Client: The target is Kielin/chordin-like protein from Apocrita.

Target sequence: MALLSNSFVAVIYAIIYFNSFASAEECDKTKCPGPLAYYKALDCKPIYQQTGDCCAYKYDCDHLKNQKNDKCYVNGHEYNIGDKLKDEDANPCDIGCSCRVGHDGIATFNCAVVDCFHGPIKPGCYLKNSPLNCCPGEEVCRKSSTMIYKDGEYFQIDDNDKNCVCQPEYKGENIEPFCASPKRPYCDPQFRHAGDVKNNCVPVYYSTQSPQSSCSVFSRCQNKNDTIIKNKQPKENTGDNSNDLKCNFGNMTLDLGDSLNQATDYNSVCVKCICEIPPVLTCQRLPDEECDITKHPPFHSQF

Starting minibinder: MEELLFREQEIRDGYVYDLFWYRDENGRYRIVVYRYPAEEGKPDNPEVLVDAENLSLFQAFQVFDKYYNIARYGQ

Co-folded model of the target and the binder:
Amino acid sequence: MALLSNSFVAVIYAIIYFNSFASAEECDKTKCPGPLAYYKALDCKPIYQQTGDCCAYKYDCDHLKNQKNDKCYVNGHEYNIGDKLKDEDANPCDIGCSCRVGHDGIATFNCAVVDCFHGPIKPGCYLKNSPLNCCPGEEVCRKSSTMIYKDGEYFQIDDNDKNCVCQPEYKGENIEPFCASPKRPYCDPQFRHAGDVKNNCVPVYYSTQSPQSSCSVFSRCQNKNDTIIKNKQPKENTGDNSNDLKCNFGNMTLDLGDSLNQATDYNSVCVKCICEIPPVLTCQRLPDEECDITKHPPFHSQF
Amino acid sequence: MEELLFREQEIRDGYVYDLFWYRDENGRYRIVVYRYPAEEGKPDNPEVLVDAENLSLFQAFQVFDKYYNIARYGQ
Repeated sequence: MALLSNSFVAVIYAIIYFNSFASAEECDKTKCPGPLAYYKALDCKPIYQQTGDCCAYKYDCDHLKNQKNDKCYVNGHEYNIGDKLKDEDANPCDIGCSCRVGHDGIATFNCAVVDCFHGPIKPGCYLKNSPLNCCPGEEVCRKSSTMIYKDGEYFQIDDNDKNCVCQPEYKGENIEPFCASPKRPYCDPQFRHAGDVKNNCVPVYYSTQSPQSSCSVFSRCQNKNDTIIKNKQPKENTGDNSNDLKCNFGNMTLDLGDSLNQATDYNSVCVKCICEIPPVLTCQRLPDEECDITKHPPFHSQF
Repeated sequence: MEELLFREQEIRDGYVYDLFWYRDENGRYRIVVYRYPAEEGKPDNPEVLVDAENLSLFQAFQVFDKYYNIARYGQ
């Protein structure tokens, strides 16, 4: 009895101890490196080195190579120059959009400018906004002196996949009319900036943004002063498919781990770019406290 | 108080376009764009191309994109 009790207790402790150590965290795909929101918006396909890998080591964007410069693309749909944007592909502010020849000779969508105007909001009032409408709604004033200060505020959920508006009728259900999914990705770089995609420009993210889930607000495009900063000497004999692990930037090709120089134009001031997850560079703007965007050489002579 | 989220500059045809994107305390956005001659530096009272307040995120992207294209491409 005593020997069995001691052996039994030792086995139980070992099982409990192993279970504690065997606790493994599932992979979080939102932590994977690279400009994932950009790849998602372009419908590029993740490629994994081994079955079961959490993160892609490169993306297949080869479908973009087959797209013509005289056609517009949104949601995989092809539009001819002169075609109007169909309702199935239009977000609420996509008004008067048509496929046009861009300034660079590459077709892109061009939309009417929607200028929404409203005066100051009276105290105790809010705008009856909607994720289904482009412009602010009517000013609504509460009957009660007790106010919910979030009414009329927009918020986003599901990594920018839904735009929502808080209002008194909202009870936490993330459905219409309180929330709506966009009919095209917010971050769709082919929509108004098709030329940047085709010229191998790269999205830039601010330090407060996540390249995995945020929309970039601008792109870095090649100019004559851009140079490649080679990664520290790699070992020569790696034995992998390193010729497939290249990033394209304009007409330049970067090896995995290579970087671009900075401050070659206004779009590269305080911008770090590295070839991390091919074929698109991962670019982030440095925090304002580390780099002042207003302190740069004159660029006016560059064109 | 407004928080500056993004700032961008472009130069075209001898002008600097200075673009600002703020978020206010109510979760709304403001886009401000200035223009001034590049060779003279930023004056005390630069031309204001836009100062749009109380924008949703959608509206802010549309306004920013319009003025970014004007700054970069003239259209």

The structures and outcomes discussed here are computed predictions, unverified by measurement.

The first round makes Q9->L and E25->Q. Binder Q9, on the first strand, touches target Y266, while E25, in a binder loop, has no steady partner. What happens?

Consultant: Predicted affinity rises, and this becomes the incumbent, the design to build on and beat. L9 keeps Y266 and adds target T294, while Q25 grazes target K150. Leucine may suit the aromatic surface, but neither substitution can be credited alone.

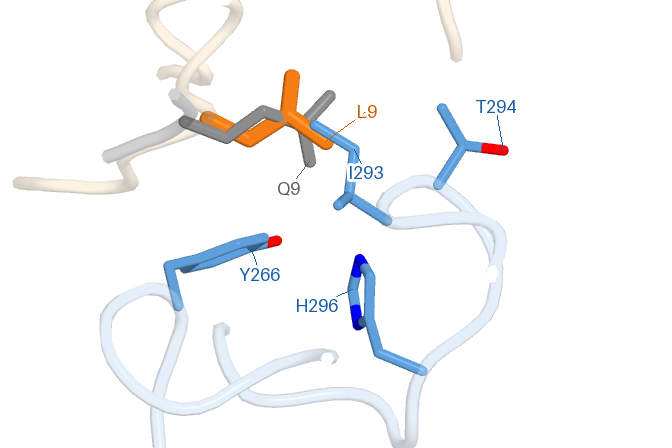
Q9->L near target Y266, I293 and T294, with the old side chain gray, the new one orange and target residues blue. The close-ups each come from a single predicted structure, whose polar contacts are dashed; the discussion ignores those that don't recur across predictions.

Client: What about R7->S with S56->I? The binder's strand residue R7 touches target I293 and hydrogen-bonds through its backbone to Y206; its loop residue S56 meets target Y154.

Consultant: The modelled interaction gets much weaker, so both are dropped. No reliable placement emerges, leaving no contacts to explain the loss.

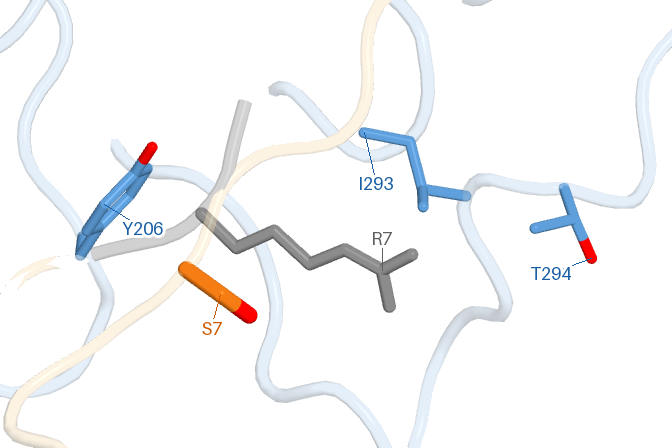
R7->S near target Y206, I293 and T294.

Client: And F6->V? This first-strand ring rests against target Y206, Q209 and V217.

Consultant: Predicted affinity falls sharply, and F6 stays. Valine retains only V217, probably lacking the reach to span the patch.

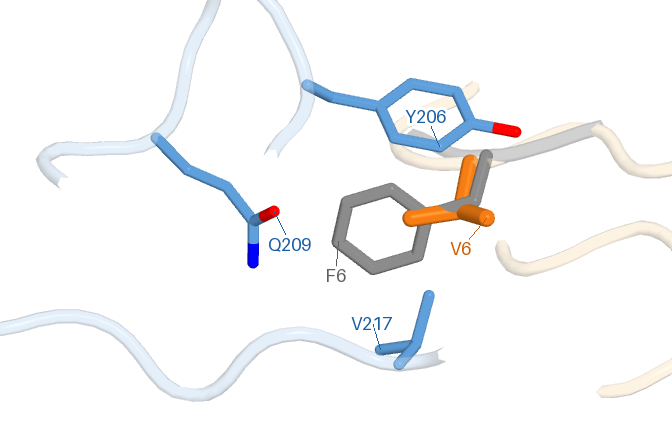
F6->V beside target Y206, Q209 and V217.

Client: On the binder's helix, R72 hydrogen-bonds to target N267 and the S219 backbone. How does R72->F fare?

Consultant: It is a far poorer predicted binder and is discarded. Its placement is uncertain, but a phenyl ring cannot supply those hydrogen bonds.

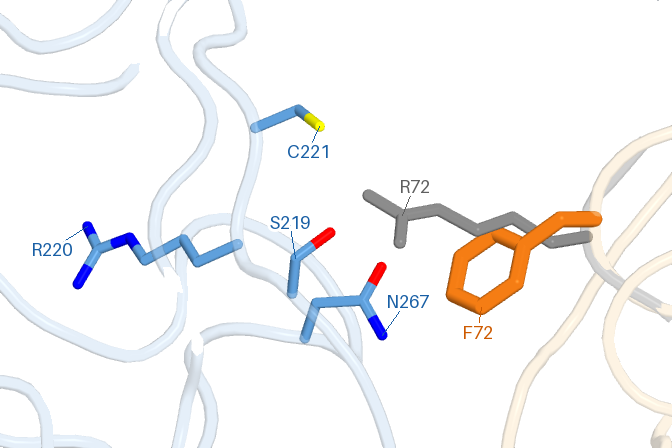
R72->F laid onto the incumbent's pose, near target S219, C221 and N267.

Client: Its neighbour Y73 touches target H103 and hydrogen-bonds to D196. What does Y73->F do?

Consultant: Predicted affinity falls steeply, so tyrosine remains. The ring still meets H103, suggesting that the hydroxyl's bond matters. Binder R72 also trades target S219 and N267 for a salt bridge with D196.

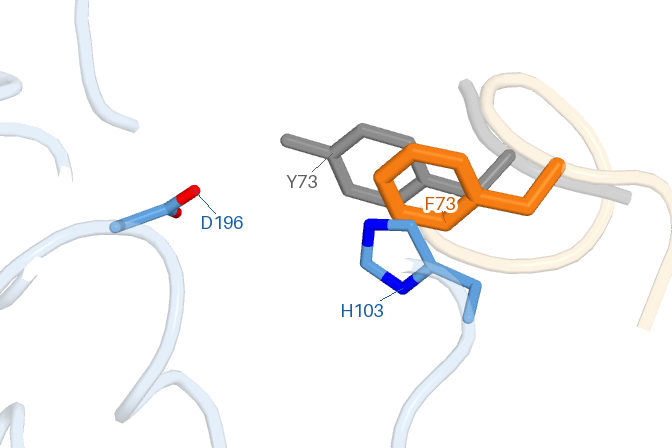
Y73->F with target H103 and D196.

Client: This round makes I11->E, where the first strand lies against target Y266 and F303.

Consultant: The modelled interaction gets stronger, and E11 joins the incumbent. It touches and hydrogen-bonds to target Y266 and H300, apparently satisfying polar groups that isoleucine cannot.

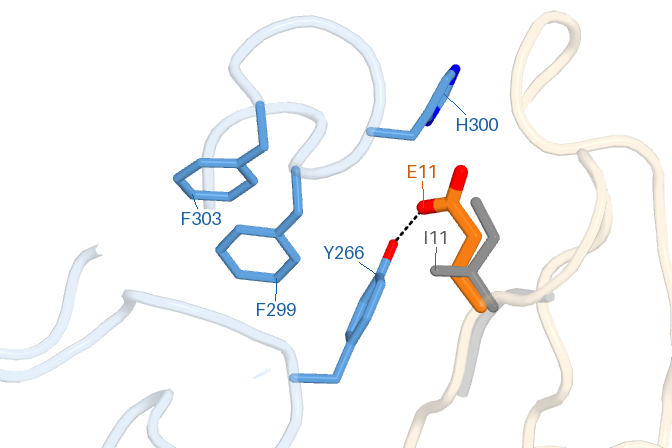
I11->E among target Y266, F299, H300 and F303.

Client: What of S56->P, in the loop touching target Y154?

Consultant: Predicted affinity is about level, so the incumbent stands. Proline keeps Y154 and adds target P136, to no evident benefit.

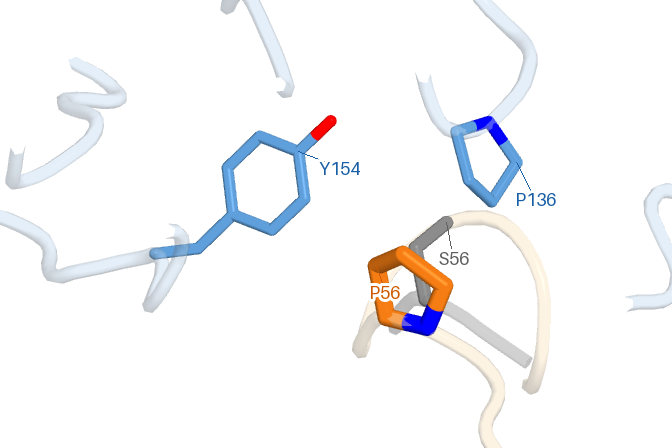
S56->P beside target P136 and Y154.

Client: Now L9->Y comes with R72->S. L9 contacts target Y266, I293 and T294, while R72 bonds to target S219 and N267.

Consultant: The pair makes a much poorer predicted binder and is set aside. No dependable pose results. Tyrosine may crowd its site, or serine may fall short of arginine's partners; the effects cannot be separated.

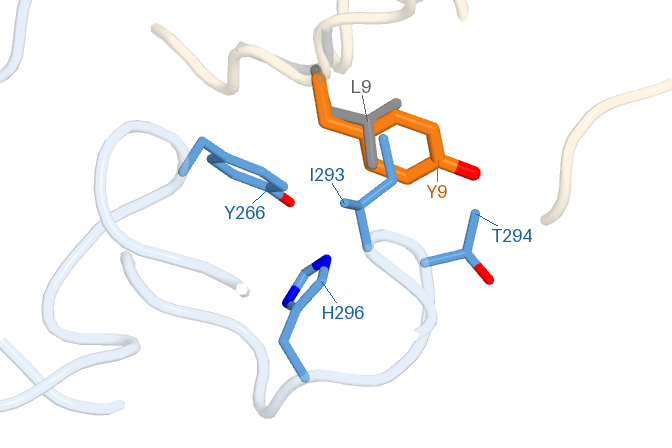
L9->Y laid onto the incumbent's pose, near target Y266, I293 and T294.

Client: And E53->K, at a loop position with no steady target contact?

Consultant: It is a better predicted binder, and K53 is carried forward. Lysine has no steady partner either. Elsewhere, binder D65 gains contact with target H193, and binder E11 loses its hydrogen bond to target Y266. The contacts do not explain the gain, though longer-range electrostatics might.

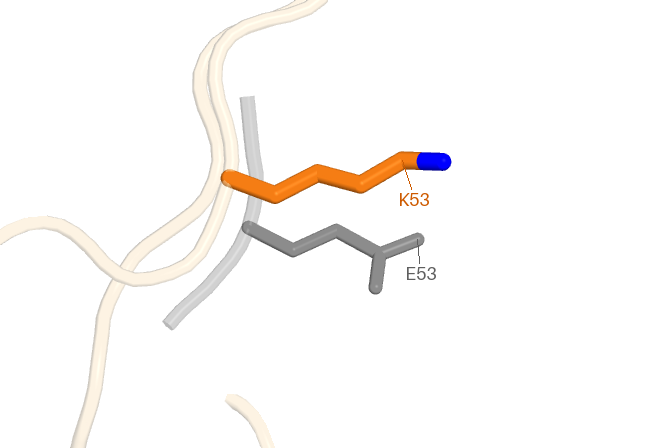
E53->K, with no target residue close enough to draw.

Client: How about F6->H with L9->K? F6 covers target Y206, Q209 and V217, and L9 meets target Y266 and I293.

Consultant: The modelled interaction gets weaker, and neither is kept. H6 loses Q209 and K9 loses I293. Reduced hydrophobic contact at either position could be responsible.

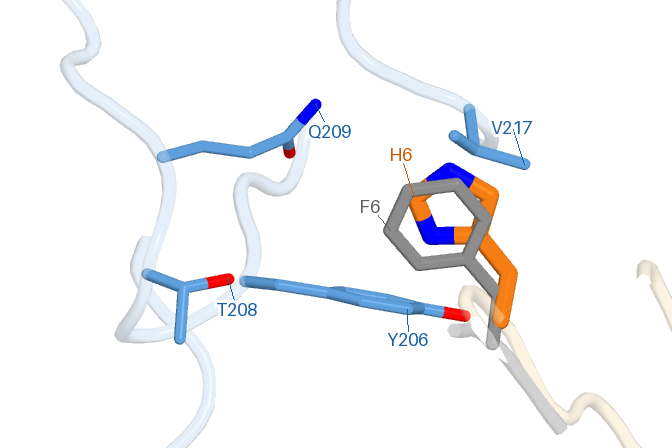
F6->H near target Y206, Q209 and V217.

Client: What follows from R72->M? The arginine now touches target C221 as well as bonding to S219 and N267.

Consultant: Predicted affinity falls a long way, leaving the incumbent in place. Methionine only brushes N267, suggesting that length without hydrogen-bond donors is insufficient.

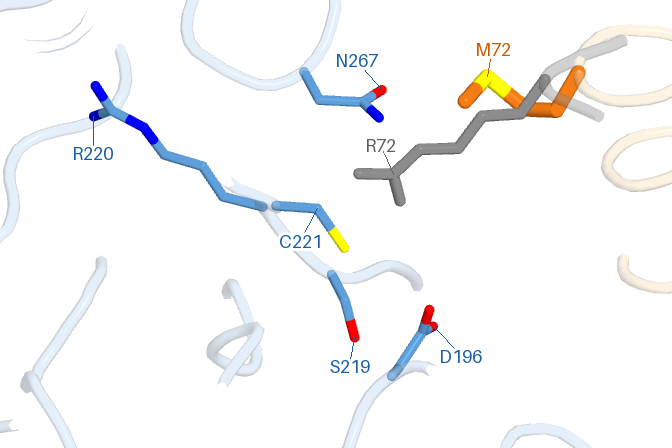
R72->M near target S219, C221 and N267.

Client: What does F6->H do alone, at the patch formed by target Y206, Q209 and V217?

Consultant: The modelled interaction gets far weaker, so F6 is retained. Histidine again loses Q209; a smaller, more polar ring seems a poor match even with binder L9 intact.

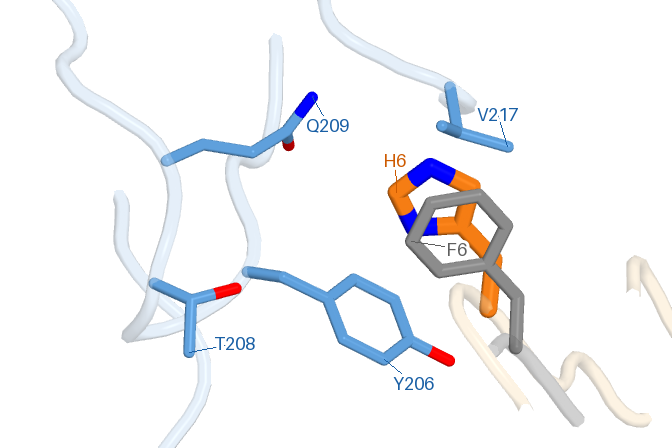
F6->H beside target Y206, T208, Q209 and V217.

Client: And R72->K, where arginine engages target S219, C221 and N267?

Consultant: Predicted affinity hardly moves, and the incumbent keeps R72. Lysine preserves the bonds to N267 and the S219 backbone. Set against phenylalanine and methionine, this suggests a need for a long, positively charged donor.

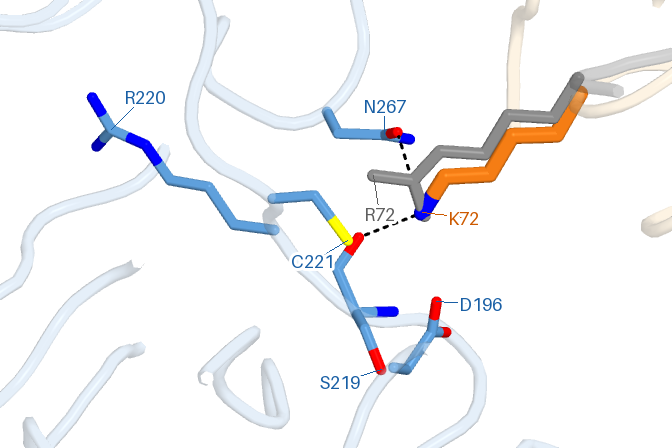
R72->K near target S219, C221 and N267.

Client: This round pairs E8->I with F61->Q. On the strand, E8 forms a salt bridge with target R285, bonds to Y206 and touches F218. On the helix, F61 meets target R192 and C215.

Consultant: The modelled interaction is about as strong as before, and neither is adopted. I8 keeps only F218, while Q61 touches R192 and bonds to the backbone of target Y186. Both may be tolerated, or their effects may cancel.

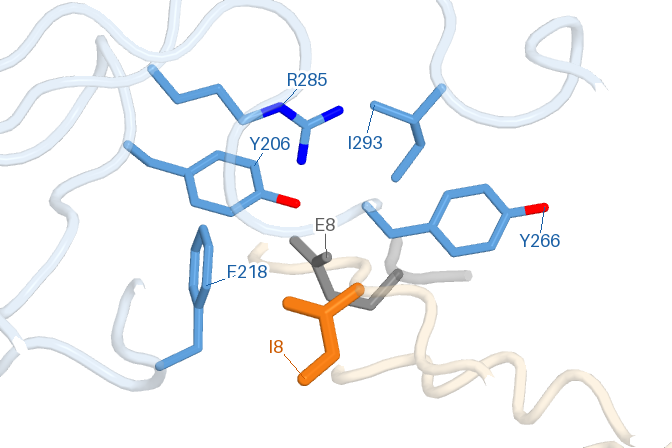
E8->I near target Y206, F218 and R285.

Client: What about E11->I? The glutamate now lies against target Y266, P298, F299 and H300, bonding to the backbone of F299 and H300.

Consultant: The reversal is a far poorer predicted binder, so E11 stays. Isoleucine touches target Y266 and F303 but loses the backbone bonds, supporting the idea that this target loop favors a hydrogen-bond acceptor.

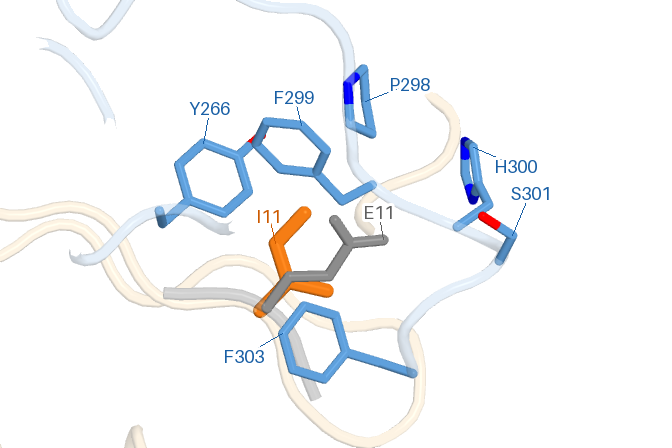
E11->I among target Y266, P298, F299, H300 and F303.

Client: How does E8->F fare, given glutamate's contacts with target Y206, F218 and R285?

Consultant: Predicted affinity is essentially unchanged, and the incumbent holds. F8 rests against target F218 and N267, perhaps making up for the lost salt bridge.

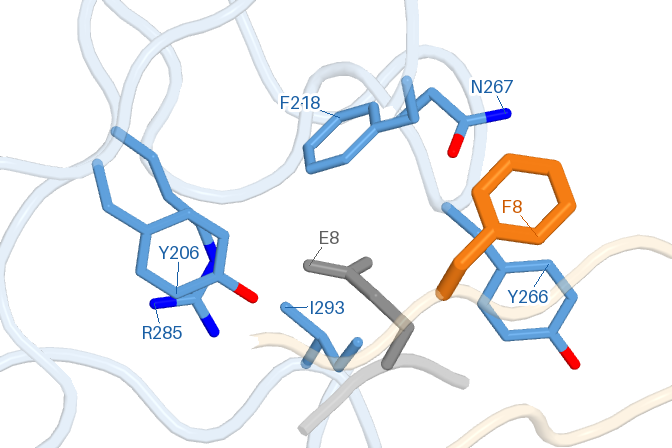
E8->F near target Y206, F218, N267 and R285.

Client: And F64->I, where the helix leans on target V217?

Consultant: The modelled interaction gets much weaker, so F64 remains. Isoleucine only skims target V217 and F218, probably leaving space that the ring fills.

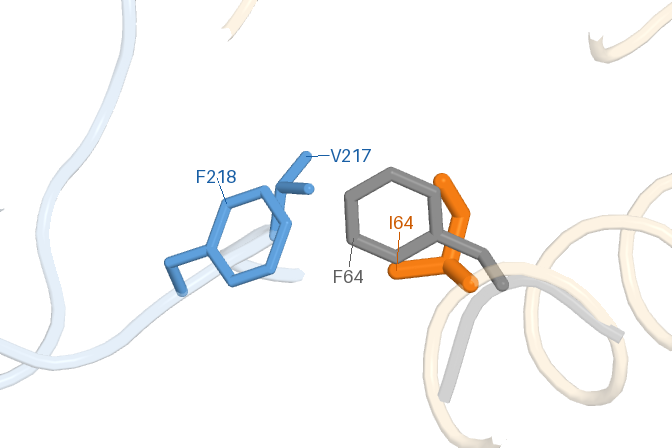
F64->I beside target V217 and F218.

Client: Which design leads overall?

Consultant: The incumbent carrying Q9->L, I11->E, E25->Q and E53->K. It is a far better predicted binder than the starting design, with a confidently modelled interface.

Final sequence: MEELLFRELEERDGYVYDLFWYRDQNGRYRIVVYRYPAEEGKPDNPEVLVDAKNLSLFQAFQVFDKYYNIARYGQ

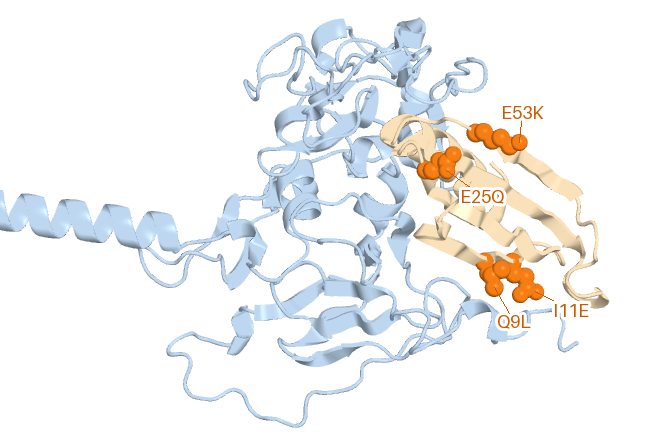
The whole final complex, with the target pale blue, the binder pale orange and side chains that differ from the start as orange spheres.

Client: What does this target want from a binder?

Consultant: The predictions favor an interface carried by the binder's first strand and helix. Large hydrophobic rings suit F6 and F64, both against target V217. Position 11 favors glutamate, accepting hydrogen bonds from the target backbone at F299 and H300. Position 72 favors arginine or lysine to reach target S219 and N267, and position 73 a tyrosine whose hydroxyl meets target D196.

Binder L9 and Q25 are supported as a pair, and K53 helps for unclear reasons. Positions 8 and 56 allow some variation, as may 61. The predictions argue against smaller side chains at 6 and 64, nonpolar ones at 11 and 72, removing the hydroxyl at 73, and combining R7->S with S56->I.